The target was a putative Se/S carrier protein-like domain-containing protein from Anaerococcus, with the sequence: MKYFILVENAAIATSLLEILRKEKIKATLAPTPRQASHACGVSVYVYKKEDIEKIEPLAKKNQIKIDEIYKSDLDFDSKRNKFL

The starting design was a 64-residue minibinder: SPAEEALTRMYQGMMERQLAEARRRLPPGSDELYEAEMRIIQRFERDMIRDRRRIREAEAAAAQ

The site centred on a largely nonpolar patch formed by the target's strand residues Leu29, Ala30, Pro31 and Val42. It also included a helix bearing Ala10, Ala11, Thr14, Glu18 and Arg21, and a C-terminal segment bearing Arg80 and Phe83. The binder met this surface mainly with its second helix, supported by its first helix and the loop between them. All structures and effects on binding were computed predictions, not measurements. Each step made one substitution in the best design so far, called the reference.

For binding to the target, changing methionine 48 to phenylalanine was predicted to be neutral. The ring on the second helix lay against the target's Thr14, as methionine had. Elsewhere, binder Arg23 gained a hydrogen bond to the backbone of target Gly41, while binder Glu45 lost its bond to the backbone of target Leu29. The starting design remained the reference.

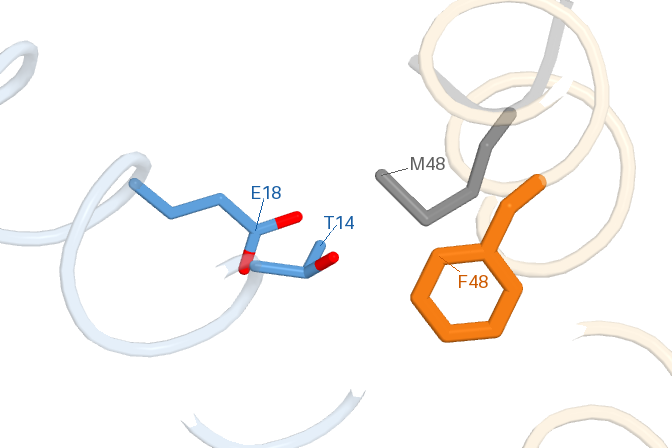
Methionine 48 (gray) to phenylalanine (orange), with the target's Thr14 and Glu18 in blue. Each close-up shows one of several predicted models, with close polar atoms joined by dashes; the discussion ignores those that don't recur across predictions.

The binder was next modified by changing methionine 48 to tyrosine, and its predicted affinity held steady. Tyrosine also rested on target Thr14, and binder Glu45 again lost its backbone hydrogen bond. In this background neither aromatic ring offered an advantage, and methionine stayed.

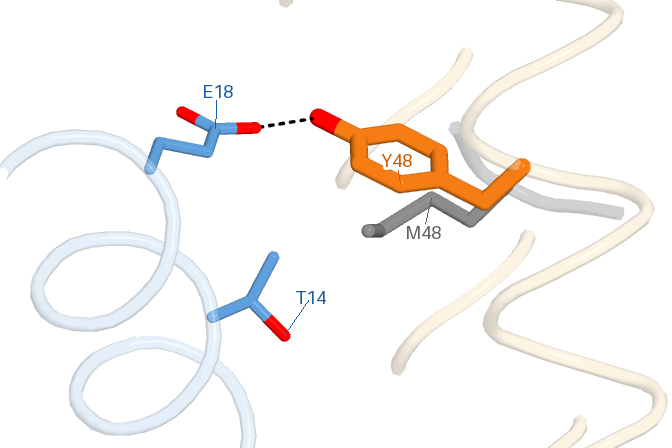
Methionine 48 to tyrosine, with the target's Thr14 and Glu18.

Changing methionine 15 to leucine, in the first helix, was expected to raise affinity. Methionine had pressed against the target's Val42, whereas leucine only grazed Val42 and Ala10. Added contact therefore did not explain the gain, although the shorter, less flexible side chain may have been easier to accommodate. This variant became the reference.

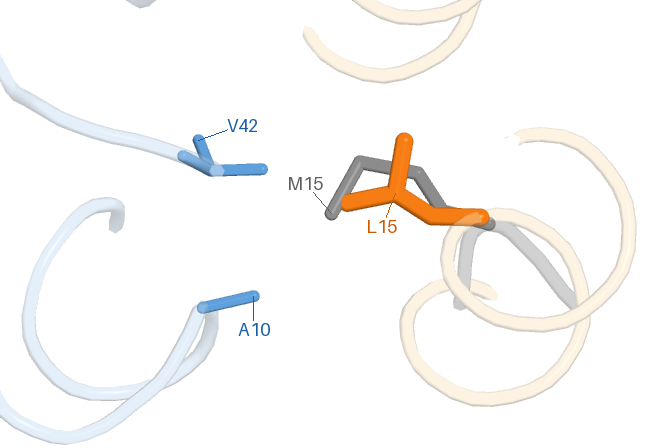
Methionine 15 to leucine, with the target's Ala10 and Val42.

The substitution of tyrosine 34 to tryptophan was neutral for predicted binding. The larger ring on the second helix kept contact with the target's Pro31 and Arg80 and also reached Phe76. Binder Arg23 and Ser30 gained hydrogen bonds, while binder Glu45 lost its bond to the backbone of target Leu29. The wider reach brought no net benefit, so tyrosine was retained.

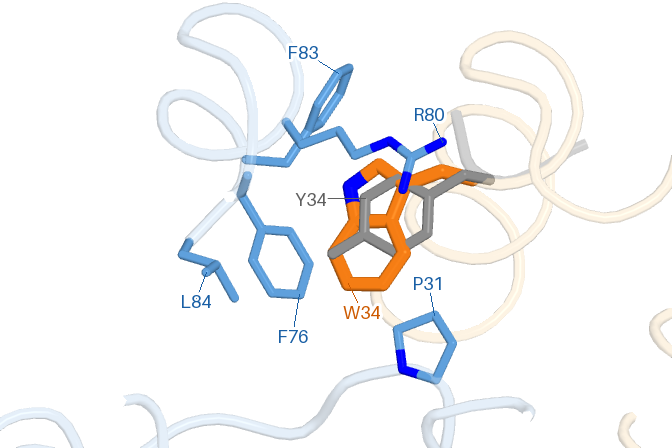
Tyrosine 34 to tryptophan, with the target's Pro31, Phe76, Arg80, Phe83 and Leu84.

The next step repeated methionine 48 to phenylalanine, now alongside Leu15, and computed affinity rose. This time the ring met the target's Ala11 as well as Thr14. Binder Gln12 gained a hydrogen bond to the backbone of that alanine, and binder Ile49 settled against the threonine, although the binder's Glu45 lost hydrogen bonds and its Arg56 a salt bridge. Leu15 may have altered how the helices sat, an example of a substitution's effect depending on its background. Phe48 was carried forward.

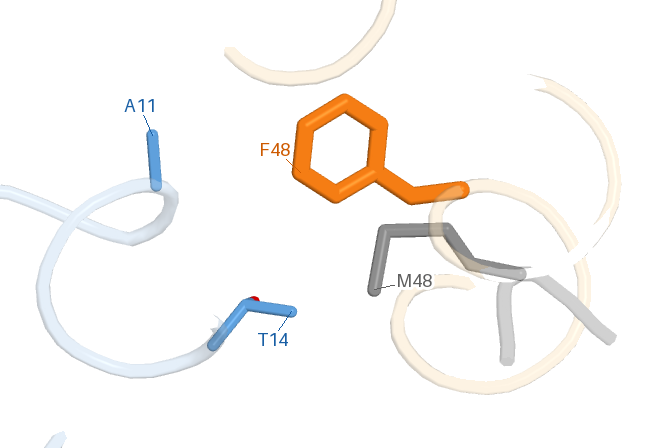
Methionine 48 to phenylalanine, with the target's Ala11 and Thr14.

Changing glutamine 12 to glutamate was expected to leave affinity intact. At this first-helix position, both residues touched the target's Asn9 and hydrogen-bonded to the backbone of its Ala11. Their similar shape, with an oxygen able to accept the bond, probably mattered more than their charge. Glutamine was kept.

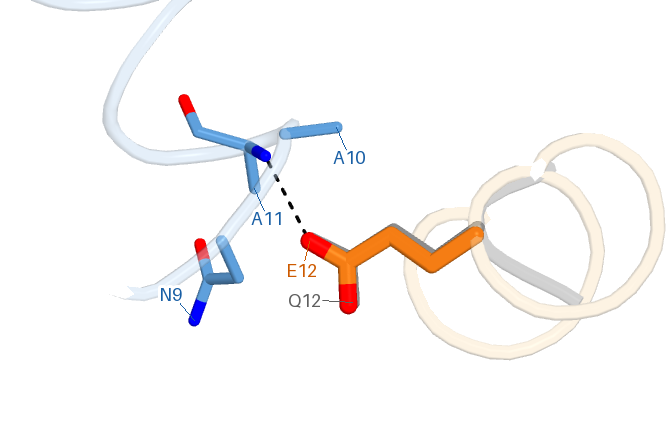
Glutamine 12 to glutamate, with the target's Asn9, Ala10 and Ala11.

For modelled binding, threonine 8 to leucine was detrimental. Leucine on the first helix sat firmly against the target's Ala11, which threonine had only brushed. However, binder Gln12 lost its hydrogen bond to that residue, binder Asp31 its salt bridge with target Arg80, and binder Phe44 its contact with target Ala10. The added bulk may have displaced the binder, and it was not adopted.

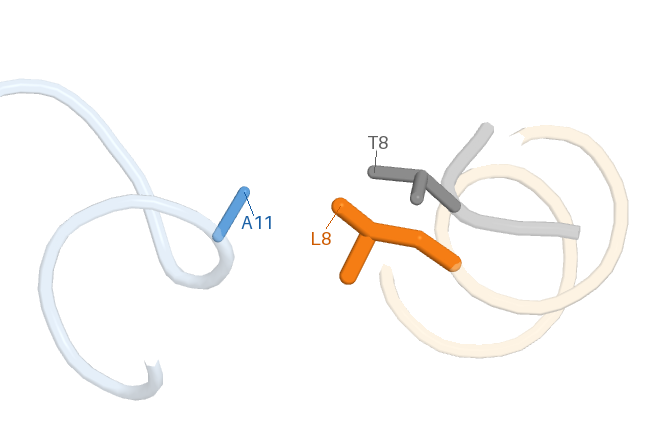
Threonine 8 to leucine, with the target's Ala11.

When glutamate 45 was changed to valine, predicted affinity held steady. Glutamate on the second helix had contacted the target's Leu17 and Leu29 and formed a salt bridge with Arg21; valine kept only the Leu29 contact. New interactions, between binder Arg23 and target Gly41 and between binder Glu37 and target Arg34, may have compensated. The reference was unchanged.

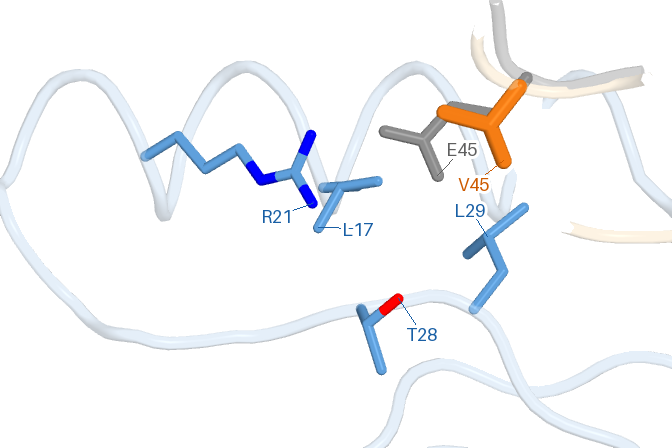
Glutamate 45 to valine, with the target's Leu17, Arg21, Thr28 and Leu29.

Changing phenylalanine 44 to glycine was expected to preserve affinity. Removing the ring from the second helix ended its contacts with the target's Ala10 and Leu29. The first helix also exchanged contacts: binder Tyr11 and Gln12 engaged target Thr14, and binder Glu16 bonded to the backbone of target Ala10, while earlier contacts of binder Gln12 and Leu15 disappeared. This rearrangement perhaps offset the missing ring. The reference kept phenylalanine.

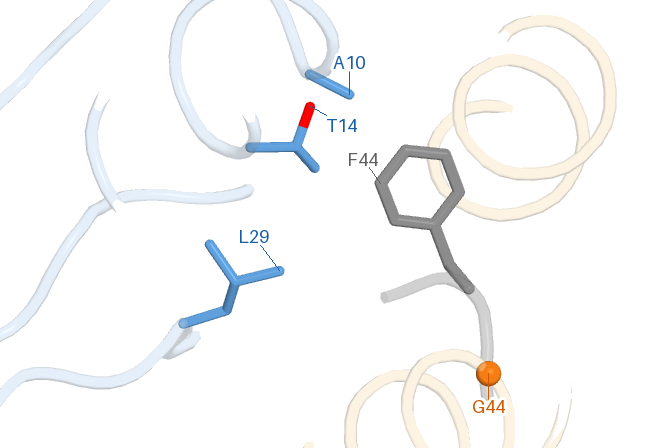
Phenylalanine 44 to glycine, with the target's Ala10, Thr14 and Leu29.

Glutamate 37 to leucine was computed to be neutral for binding. Leucine maintained the second helix's contact with target Pro31 and added the nonpolar target Leu84. Binder Tyr34 also met Leu84 but left the target's Pro31 and Arg80, and the binder's loop lost its hydrogen bond to that arginine. Gains and losses appeared to cancel, and glutamate stayed.

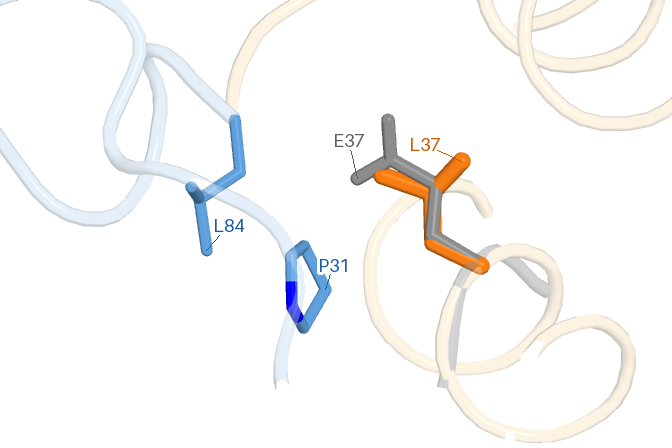
Glutamate 37 to leucine, with the target's Pro31 and Leu84.

With methionine 38 changed to histidine, the binder's modelled affinity stayed about the same. Methionine on the second helix had lain among the target's Ala30, Pro31 and Phe83. Histidine gave up Ala30 but hydrogen-bonded to the Phe83 backbone, and binder Gln42 and Glu45 gained bonds to the target strand. Polar contacts seemed to replace nonpolar contact without surpassing it, so methionine was retained.

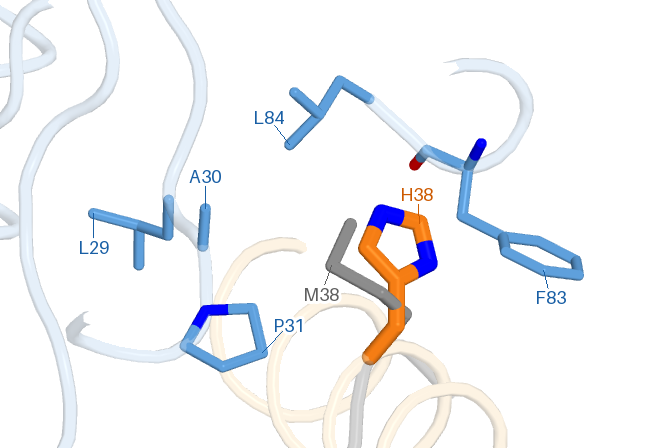
Methionine 38 to histidine, with the target's Leu29, Ala30, Pro31, Phe83 and Leu84.

Changing arginine 52 to asparagine was expected to lower affinity sharply. Arginine had extended from the second helix to form a salt bridge with the target's Glu18, whereas the short, uncharged asparagine made no lasting contact. Binder Arg56 paired with Glu18 instead but did not rescue the design, which also lost the contacts of binder Asp31 with target Arg80 and binder Phe48 with target Ala11. A long, positive side chain here probably helped position the whole helix. Arginine was kept.

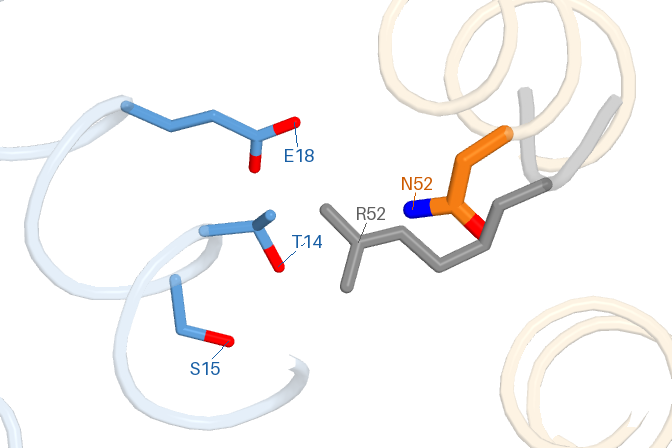
Arginine 52 to asparagine, with the target's Thr14, Ser15 and Glu18.

For predicted binding, leucine 15 to phenylalanine was detrimental. The ring added contact with the target's Ala10 to that with Val42, but binder Met38 lost touch with target Ala30. Leucine had now outranked both methionine and phenylalanine, suggesting that a compact side chain here let the neighbouring helix seat better. Leucine remained in the reference.

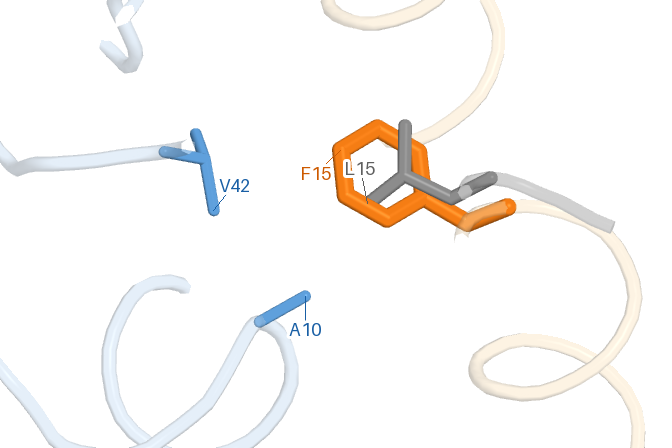
Leucine 15 to phenylalanine, with the target's Ala10 and Val42.

The binder was then altered from phenylalanine 44 to aspartate, and its computed affinity fell steeply. Aspartate made no stable contact with the target, and the binder's Gln12, Glu45 and Phe48 all lost interactions with the target helix. Because glycine had been tolerated, loss of the ring alone could not account for the fall. The likelier cause was the cost of placing a charge near the target's nonpolar Ala10 and Leu29. The variant was set aside.

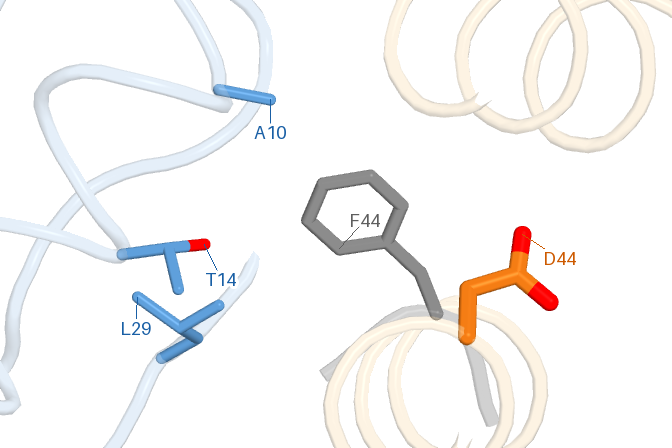
Phenylalanine 44 to aspartate, with the target's Ala10, Thr14 and Leu29.

Changing arginine 23 to serine, in the first helix, was expected to increase affinity. Arginine had placed its positive charge close to the target's Arg34, while the small, neutral serine made only glancing contact with it. No other contacts changed, so relief of charge repulsion was the simplest explanation. Ser23 joined Leu15 and Phe48 in the reference.

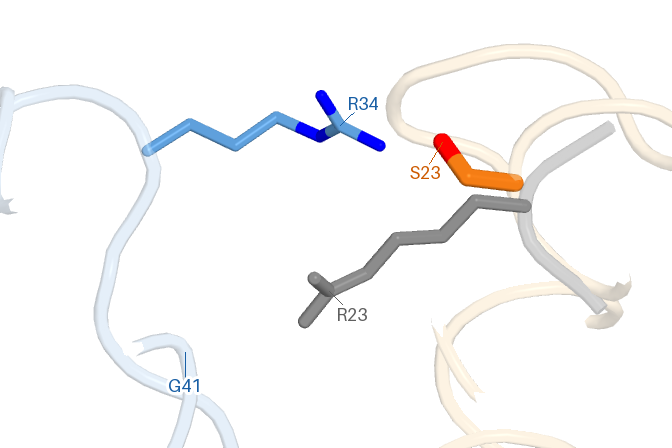
Arginine 23 to serine, with the target's Arg34 and Gly41.

Phenylalanine 48 to threonine was predicted to be beneficial for binding. Threonine only skimmed the target's Thr14, where the ring had covered both Thr14 and Ala11, and binder Ile49 and Arg52 also gave up contacts. In return, binder Thr8 closed against target Ala11, and binder Glu45 recovered its hydrogen bonds to target Thr28 and the Leu29 backbone. That backbone bond had been lost with every aromatic substitution at position 48, suggesting that a ring gained local contact at some cost along the strand. Threonine was carried forward.

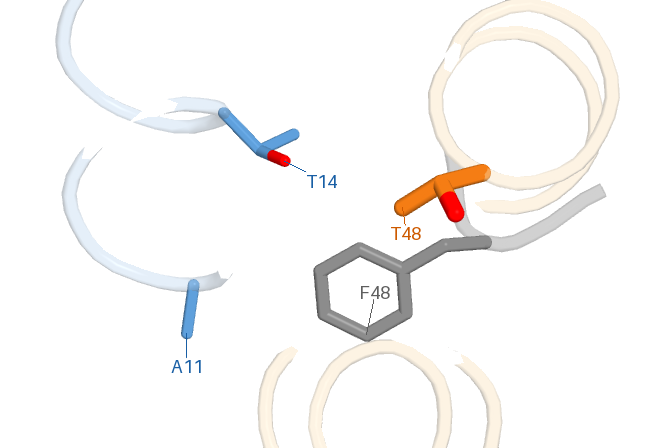
Phenylalanine 48 to threonine, with the target's Ala11 and Thr14.

When aspartate 31 was changed to alanine, expected affinity held level. Aspartate, at the start of the second helix, had formed salt bridges with the target's Lys79 and Arg80 but also lay near its negative Asp77. Alanine removed attraction and repulsion together, and binder Gln42 gained hydrogen bonds to the target strand, which may explain the balance. Aspartate was retained.

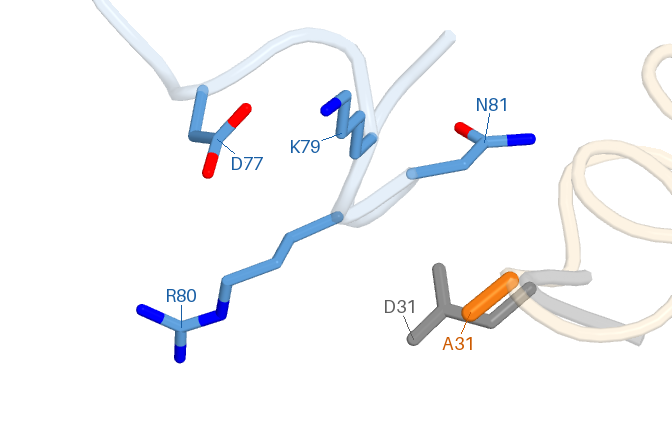
Aspartate 31 to alanine, with the target's Asp77, Lys79, Arg80 and Asn81.

Changing isoleucine 49 to leucine was expected to leave affinity much as it was. Isoleucine on the second helix had lightly touched the target's Thr14 and Glu18, and leucine leaned more fully on Glu18. Nonpolar contact with a charged residue apparently added little, and the reference stood.

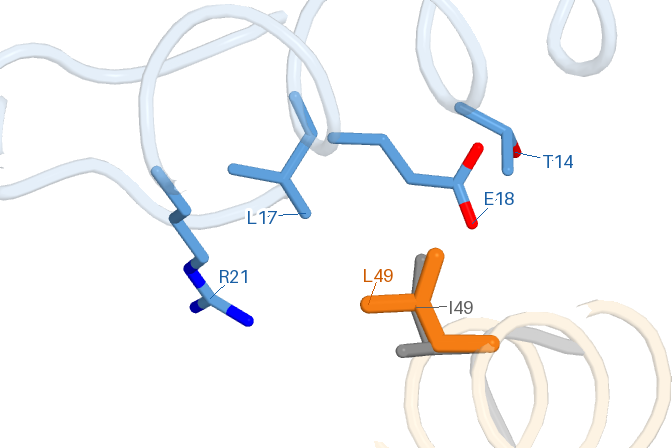
Isoleucine 49 to leucine, with the target's Thr14, Leu17, Glu18 and Arg21.

The best design overall carried methionine 15 to leucine, arginine 23 to serine and methionine 48 to threonine, the last by way of phenylalanine. It ranked far above the start in predicted binding, and its interface was modelled with confidence.

Its sequence was: SPAEEALTRMYQGMLERQLAEASRRLPPGSDELYEAEMRIIQRFERDTIRDRRRIREAEAAAAQ

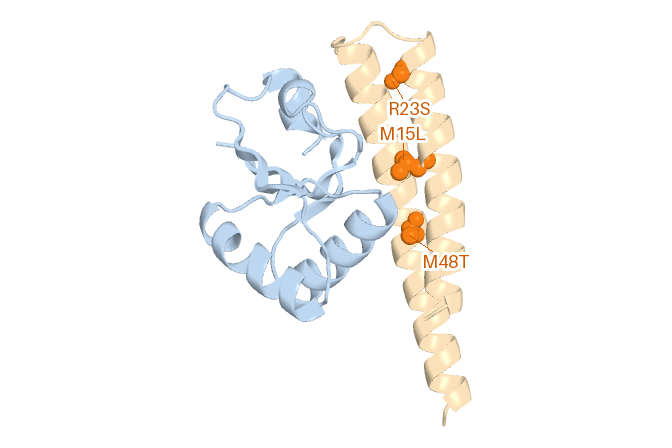
The final complex, with the target in pale blue, the binder in pale orange and the side chains that differ from the start as orange spheres.

Taken together, the predictions favored a binder that covered the target's Leu29 to Pro31, Val42 and Phe83 with nonpolar and aromatic side chains, supplied here by Tyr34, Met38, Ile41 and Phe44. Among the binder's polar residues, Arg52, paired with target Glu18, was the clearest requirement. Binder Glu45 and Asp31 also formed salt bridges, but each could be replaced without a predicted penalty. Around this core, modest side chains were preferred: leucine at binder position 15, threonine at 8 and 48, and an uncharged serine at 23.

The predictions disfavored a negative charge at binder position 44, a positive charge facing target Arg34, a short neutral residue at binder position 52, and extra bulk at 8 or 15. Enlarging a side chain often added local contact without improving predicted binding, so each substitution was best judged by its effect on the whole interface.